# Mutating a nanobody against an LpdD-like protein

The target is an LpdD-like chaperone-like domain-containing protein from Bacillota, possibly just one domain of it. The site is mostly helical and mixes nonpolar side chains with charged ones.

Target sequence: MDERIKLTQGTGKTALNYEITPVGKDILILLTGGDAHIGCTAIGDDGRLSSYTPQSHKDDALAIPLAKKVSQNLHCVCTVVAGFHLDDITREEIAEVVANAEQGMTQVLEAIEKN

Starting nanobody (VHH): QVQLVESGGGLVQAGGSLRLSCAASGLTFGVYAMAWFRRAPGKEREFVAAILSIGGITYYADSVKGRFTISRDHAKNTVSLQMNSLRPEDTAVYYCAAERVIVDRPTGKYTTKTYWGQGTRVTVSA

This is the structural model for those sequences.
């Protein structure tokens, strides 16, 4: 069916949650973790990119690669809204979040392609 | 091939300003923390400022806090250092660095990958 897909990548406080909503042939993704919020909105259009990051938030490192890759692979518009926050995040925790995001990007594409 | 290329160095009078820029290529810019370090003649390289990849948190050495501002532009793959109220003791070669911690999932072991630019000279005259 044309239903929302939910995925979680990783465990604990560095885990990332994906809510994937089809909008016709296009894709809307909410990506959250830690203290969830709206930090960055990125729009991929067959690899072309536009984004907005509120001044106090720096979630473009999560939103931009996903929007770009999904839109390129599916030749569609993909909008990602991302909000991840951990107080006093360490370099090791950042490495876990990045690894989760890289693996999650693969899982998102696989989940969409199976539908 | 990873390349970090600094620019914007030069000679400036005390109290003046300079803006350094570092163009990054050959890496996935958004997953790297970006930093500036400096080395004065006869001294060890010292930390100046950093901006993390996730969360965008910035850090400054106490000696530059309030005078220097680090920023990054993910669309242009650049990091900048705005240096205001320069002092003679800020005289150094300034280096751009890109660093990420990588976790090996089978083992849980962390390793660090670091790249350095060639440096740009800043001279602050009294």
């Amino acid at each position: 069916m044309d239903e929302r897909i939910k995925l979680t990548q990783g465990t604990g406080k560095t885990a990332l949650n994906y809510e994937i909503t089809p909008v016709g042939k296009d894709i809307l993704i909410l990506l959250t973790g830690g203290d969830a919020h709206i930090g960055c909105t990125a729009i991929g259009d067959d690899g072309r990119l536009s984004s907005y990051t509120p001044q106090s938030h720096k979630d473009d490192a999560l939103a931009i690669p996903l929007a770009k890759k999904v839109s390129q692979n599916l030749h569609c518009v993909c909008t990602v809204v991302a909000g991840f926050h951990l107080d006093d995040i360490t370099r090791e925790e950042i490495a876990e979040v990045v690894a989760n995001a890289e693996q999650g990007m693969t899982q998102v594409l696989e989940a969409i392609e199976k539908n | 091939q990873v390349q970090l290329v600094e620019s914007g160095g030069g000679l400036v009078q005390a109290g003046g300003s300079l803006r350094l820029s570092c163009a990054a290529s050959g890496l996935t810019f958004g997953v790297y923390a970006m930093a500036w370090f400096r080395r004065a003649p006869g001294k060890e390289r010292e930390f100046v400022a950093a901006i993390l990849s996730i969360g965008g948190i910035t850090y400054y050495a106490d000696s530059v806090k309030g005078r220097f501002t680090i920023s990054r532009d993910h669309a242009k793959n650049t990091v900048s250092l705005q240096m205001n109220s320069l002092r003679p003791e800020d005289t150094a070669v300034y280096y751009c660095a890109a660093e990420r911690v990588i976790v090996d999932r089978p083992t849980g072991k962390y390793t660090t990958k670091t790249y350095w630019g060639q440096g740009t000279r800043v001279t602050v005259s009294a």

All structures and binding outcomes here are computational estimates, and none has been measured. Numbering is sequential along each chain and follows no antibody scheme.

The starting binder meets nonpolar target residues through Val31 in CDR1 and Leu52 and Ile54 in CDR2, while CDR3 supplies salt bridges and further packing. Each candidate mutates the parent, meaning the best binder so far.

## Candidate 1: I54Y and R105G

With I54Y and R105G, the modelled interaction gets much weaker. In the parent, Ile54 rests against target Leu62, Phe84 and Ile94, while Arg105 pairs with target Glu96 and hydrogen-bonds to Asn100 and Gln103. The candidate cannot be placed reliably. Added polar bulk or the loss of arginine's bonds could be responsible.

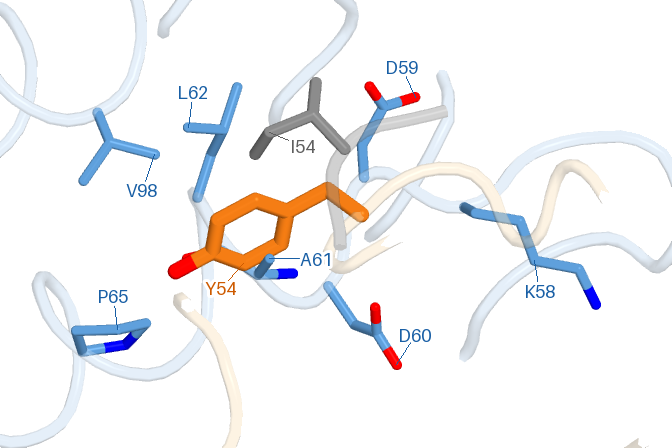
I54Y overlaid on the parent's pose, with the old side chain gray, the new one orange, and target residues including Leu62 and Val98 blue. The close-ups each come from a single predicted structure, whose polar contacts are dashed; the text follows the consensus of the predictions, so the two can differ.

## Candidate 2: G56D and Y110R

G56D with Y110R gives a far poorer predicted binder. The parent's Gly56 grazes target Lys58, and its Tyr110 lies on target Glu92 and Ala95 and hydrogen-bonds to Glu96. Both new charges look complementary, yet no dependable pose emerges, leaving the cause unclear.

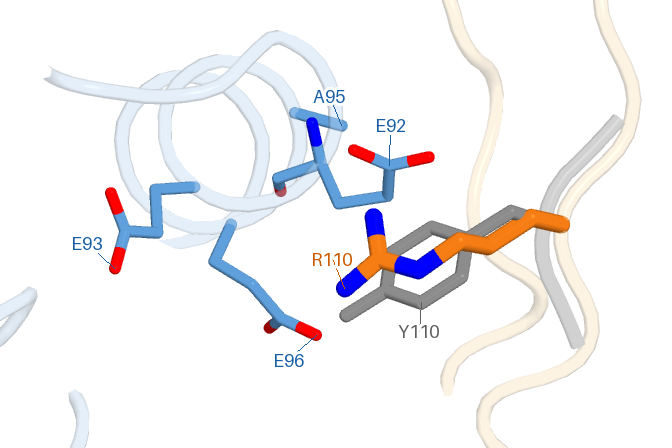
Y110R overlaid on the parent's pose, near target Glu92, Ala95 and Glu96.

## Candidate 3: I54W

I54W alone is predicted to be harmful. The binder's placement becomes uncertain. Tryptophan may be too large for the space isoleucine occupies among target Leu62, Phe84 and Ile94.

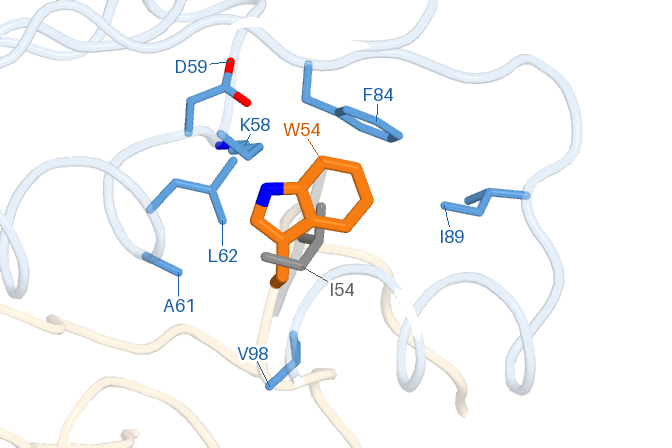
I54W with target Leu62, Phe84 and Ile89.

## Candidate 4: V101K and Y110K

Predicted affinity decreases sharply with V101K and Y110K. The parent's Val101 contacts target Arg91 and Ala95, so lysine would bring positive charge near an arginine. The second mutation removes the ring covering target Glu92 and Ala95. Either could hurt, and there is no trustworthy pose to inspect.

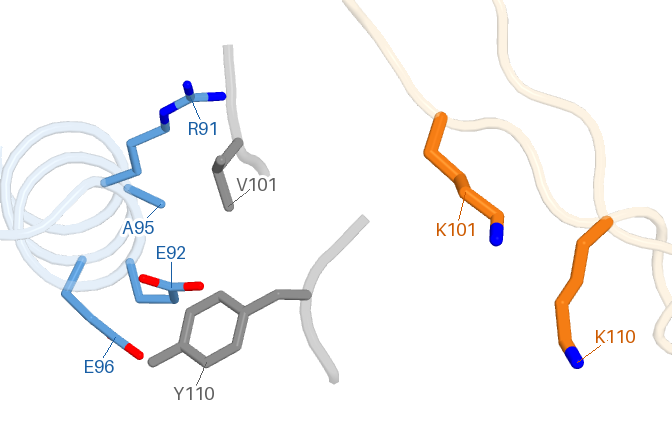
V101K and Y110K overlaid on the parent's pose, with target Arg91, Glu92, Ala95 and Glu96.

## Candidate 5: G56L and R105G

G56L plus R105G is computed to be strongly unfavorable. No reliable complex results. Removing binder Arg105, with its bonds to target Glu96, Asn100 and Gln103, again accompanies a large loss, although the leucine introduced near target Lys58 may contribute.

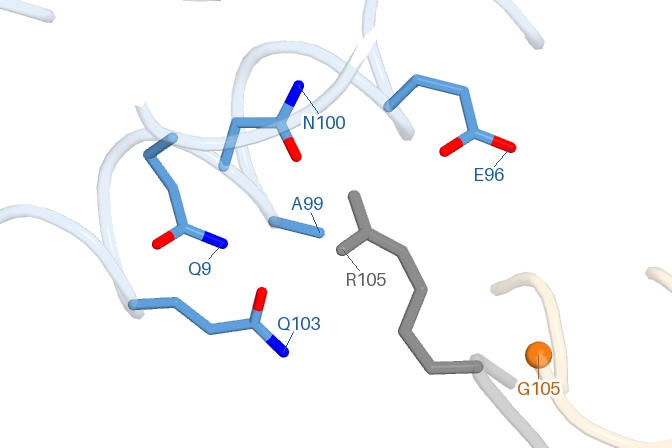
R105G overlaid on the parent's pose, near target Glu96, Asn100 and Gln103.

## Candidate 6: Y32L and I54F

Y32L and I54F make the modelled interaction stronger. Binder Tyr32 has no steady contact, whereas leucine reaches target Ile94 and Ala95. Binder Phe54 keeps target Phe84 and Ile94, leaves Leu62, and adds Ile89 and Val97. Both nonpolar replacements seem suited to this hydrophobic patch.

The pose also shifts. Binder Phe29 settles onto target Pro65, Glu102 and Met105, while binder Val31, Val101 and Val103 give up contacts with target Val98, Arg91 and Glu96, respectively. This candidate becomes the parent.

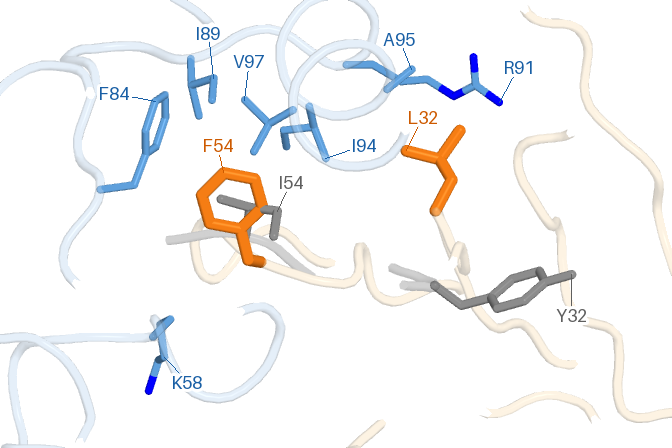
Y32L and I54F with target Phe84, Ile89, Ile94, Ala95 and Val97.

## Candidate 7: G56Q

G56Q is predicted to be harmless, with no real gain. Glutamine leans on target Lys58, which glycine only brushes, but the contact apparently adds little. The parent stays.

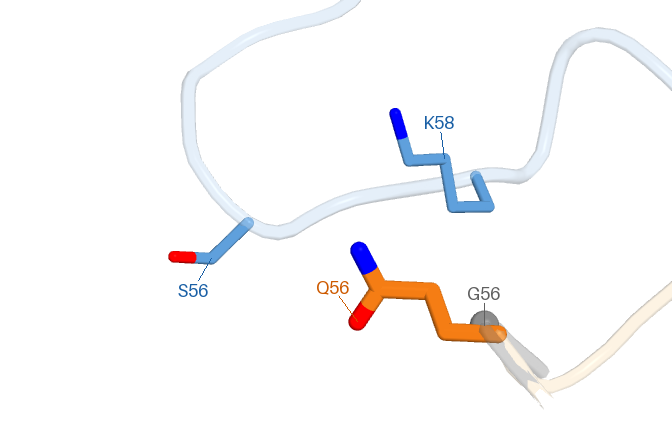
G56Q beside target Ser56 and Lys58.

## Candidate 8: L32Y

The reversion L32Y lowers predicted affinity. Tyrosine loses leucine's contacts with target Ile94 and Ala95. The pose shifts, restoring some CDR3 packing but drawing binder Phe29 off target Glu102 and Met105. Because binder Phe54 remains, this isolates a benefit of Leu32, which is kept.

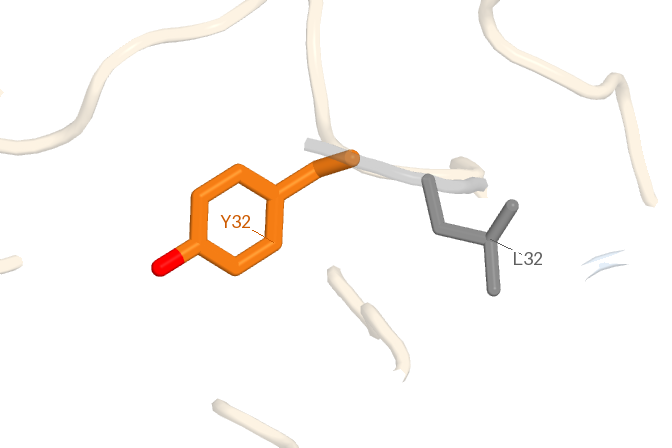
L32Y with the parent overlaid on the new pose and no target residue close enough to draw.

## Candidate 9: E99W

E99W yields a much poorer predicted binder. It removes the salt bridge from binder Glu99 to target Arg91, and the complex is no longer modelled with confidence. Lost charge and added bulk are both plausible causes.

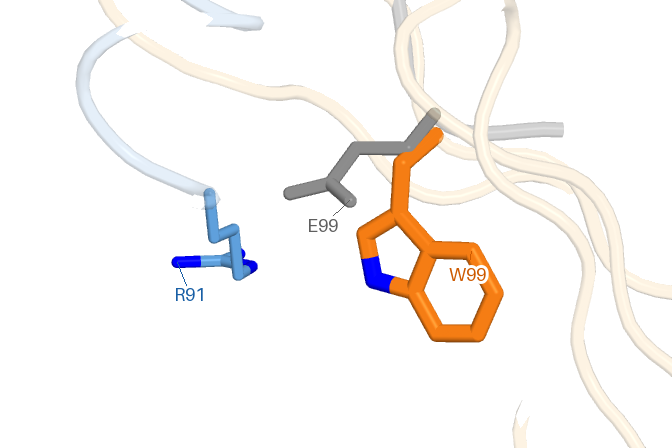
E99W beside target Arg91.

## Candidate 10: E99Y and V103H

Together, E99Y and V103H are predicted to be very harmful. Tyrosine cannot form the salt bridge to target Arg91, and histidine replaces a valine lying against target Ala99 and Gln103. The pose is unresolved. The result fits a need for binder Glu99 without isolating it.

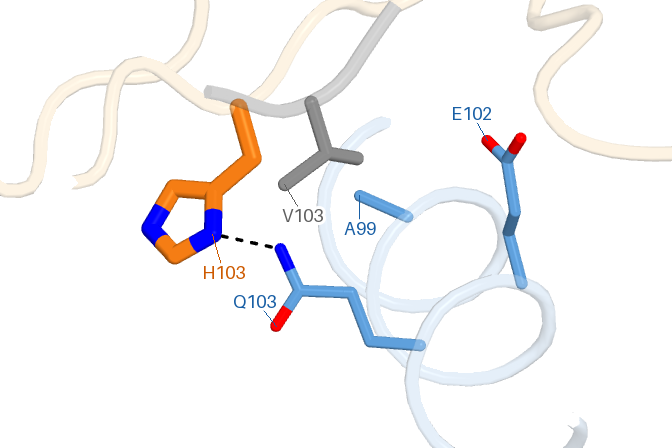
V103H with target Ala99, Glu102 and Gln103.

## Candidate 11: F29W and L52V

The modelled interaction gets weaker with F29W and L52V. Binder Trp29 keeps target Glu102 and Met105 but loses Pro65 and Ala101, while Val52, like leucine, touches target Ile94. CDR3 gains other contacts but loses the salt bridge from its Arg100 to target Glu102. The larger ring may fit less well, though the shorter valine could also matter.

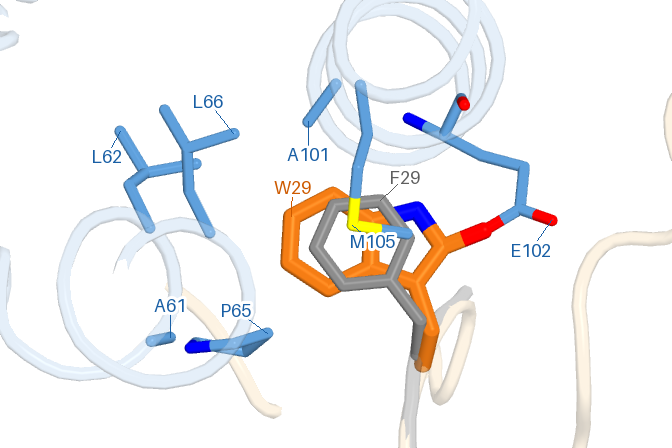
F29W with target Pro65, Ala101, Glu102 and Met105.

## Candidate 12: R100K and T107S

Predicted affinity increases with R100K and T107S. Binder Lys100 preserves the salt bridge to target Glu102, and position 107 has no steady contact before or after. Some CDR3 packing on target Ala99 and Gln103 disappears, so the contacts do not explain the gain. Both mutations carry forward.

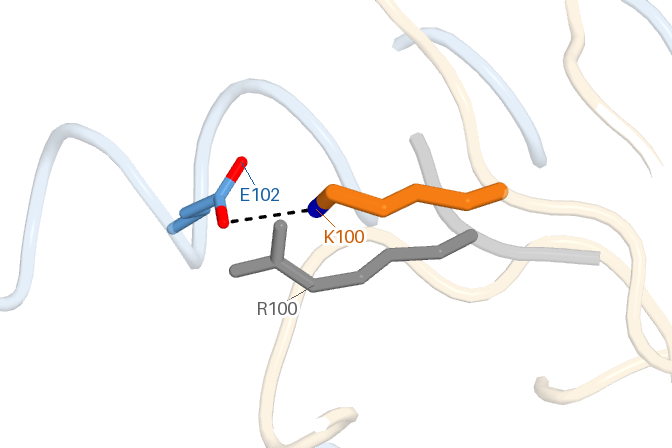
R100K beside target Glu102.

## Candidate 13: T28Y

T28Y is computed to be favorable and joins the parent. Tyrosine, like threonine, only skims target Pro65. The neighboring binder Phe29, however, trades target Ala101 for Lys69, suggesting an indirect effect on how CDR1 sits.

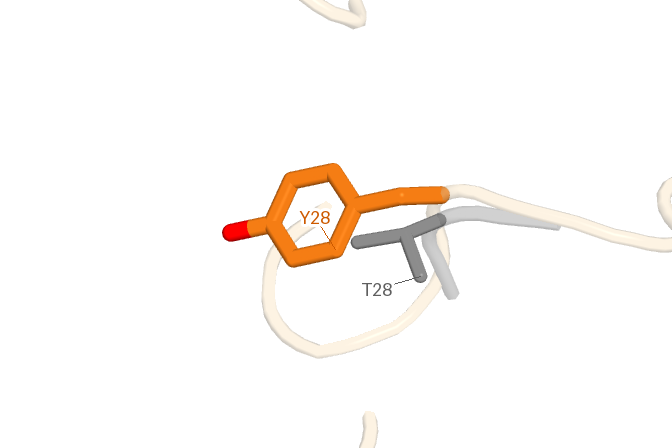
T28Y, with no target residue close enough to draw.

## Candidate 14: G56Y and Y110R

G56Y with Y110R leaves predicted affinity about the same, and neither is kept. Binder Tyr56 gains contact with target Lys58. Binder Arg110 forms a salt bridge with target Glu96 but lacks tyrosine's contact with Ala99. Arginine is tolerated in this setting, so candidate 2's loss may reflect G56D or the earlier parent.

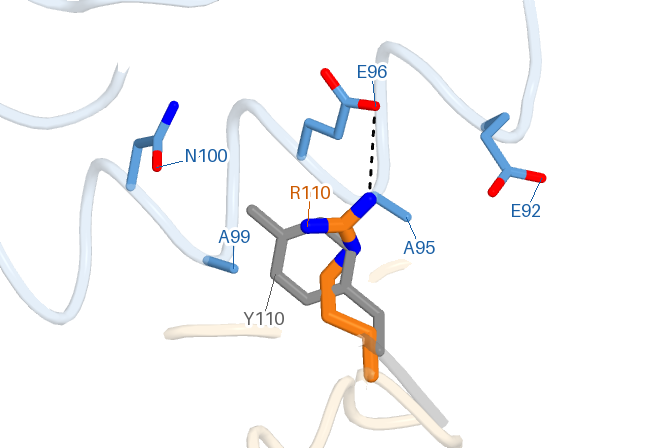
Y110R with target Glu92, Glu96 and Ala99.

## Candidate 15: G30I and R105P

G30I and R105P greatly weaken the modelled interaction. Binder Gly30 scarcely meets the target, but isoleucine covers target Pro65, Val98, Ala101, Glu102 and Met105. Meanwhile, binder Phe29 loses target Pro65, Lys69 and Glu102, as if displaced by its neighbor. Binder position 105 only grazes target Gln103 either way, though proline could distort the loop.

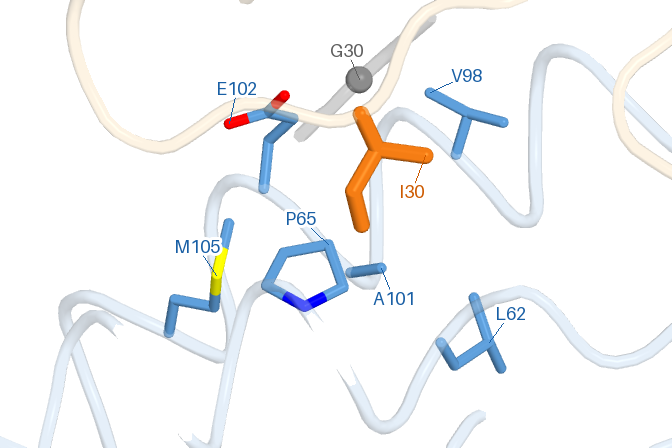
G30I with the parent overlaid on the new pose, near target Pro65, Val98, Glu102 and Met105.

## Candidate 16: G30M and E99D

The pair G30M and E99D is computed to be highly unfavorable. Binder Met30 occupies much the same patch as isoleucine, and Phe29 loses the same partners. Binder Asp99 also loses the salt bridge to target Arg91, probably because it is shorter than glutamate. The two effects cannot be separated.

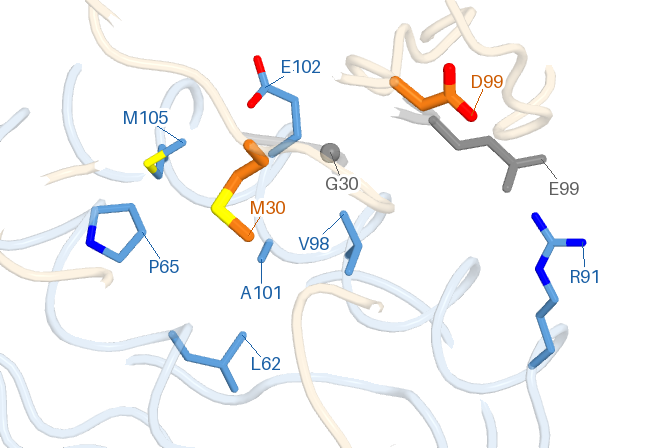
G30M and E99D with target Pro65, Arg91, Glu102 and Met105.

## Candidate 17: F29K and G30H

With F29K and G30H, predicted affinity falls steeply. The parent's Phe29 spans target Pro65, Leu66, Lys69, Glu102 and Met105, whereas lysine finds no steady partner. Binder His30 covers part of that patch and hydrogen-bonds to target Glu102, but binder Lys100 loses its salt bridge there. The new contacts apparently cannot replace the old.

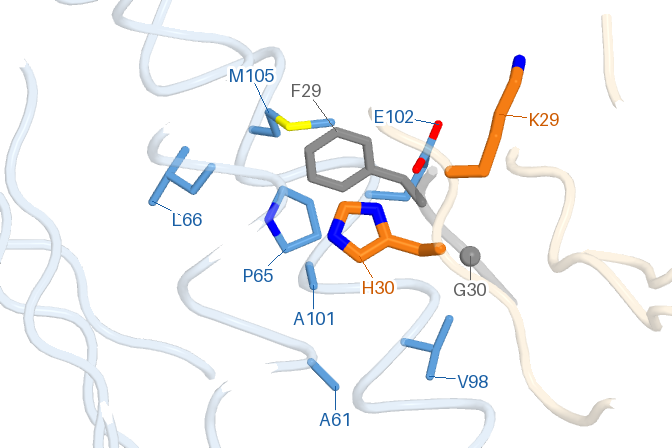
F29K and G30H with target Pro65, Leu66, Glu102 and Met105.

## The resulting design

Candidate 13 is the best overall, carrying T28Y, Y32L, I54F, R100K and T107S. It is a far better predicted binder than the start, with a confidently modelled interface.

Final sequence: QVQLVESGGGLVQAGGSLRLSCAASGLYFGVLAMAWFRRAPGKEREFVAAILSFGGITYYADSVKGRFTISRDHAKNTVSLQMNSLRPEDTAVYYCAAEKVIVDRPSGKYTTKTYWGQGTRVTVSA

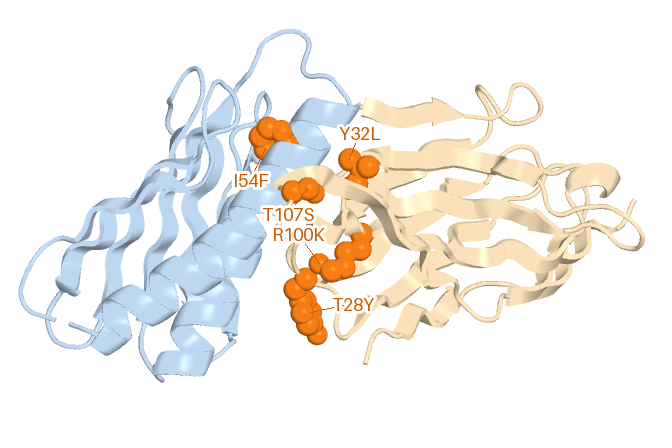
The final complex, with the target pale blue, the binder pale orange, and side chains that differ from the start as orange spheres.

## What this target wants from a binder

The predictions favor nonpolar side chains of fitting size on two patches. Binder Phe29 covers the patch around target Pro65, Leu66 and Met105. Binder Leu32, Leu52 and Phe54 converge on target Ile94, with Leu32 having the most direct support. Binder His74, Val101 and Tyr110 extend the packing.

They also favor two charge pairs: binder Glu99 with target Arg91, and a positive side chain at binder position 100 with target Glu102. Binder Tyr28 helps despite minimal contact, while extra contact from position 56 brings no evident gain.

The predictions argue against tryptophan at binder position 54 or 99 and tyrosine at 32. They also favor keeping binder Phe29 with a small Gly30 beside it, although that evidence comes only from paired mutations. Bulk at position 30 adds contacts of its own but appears to cost its neighbor more valuable ones.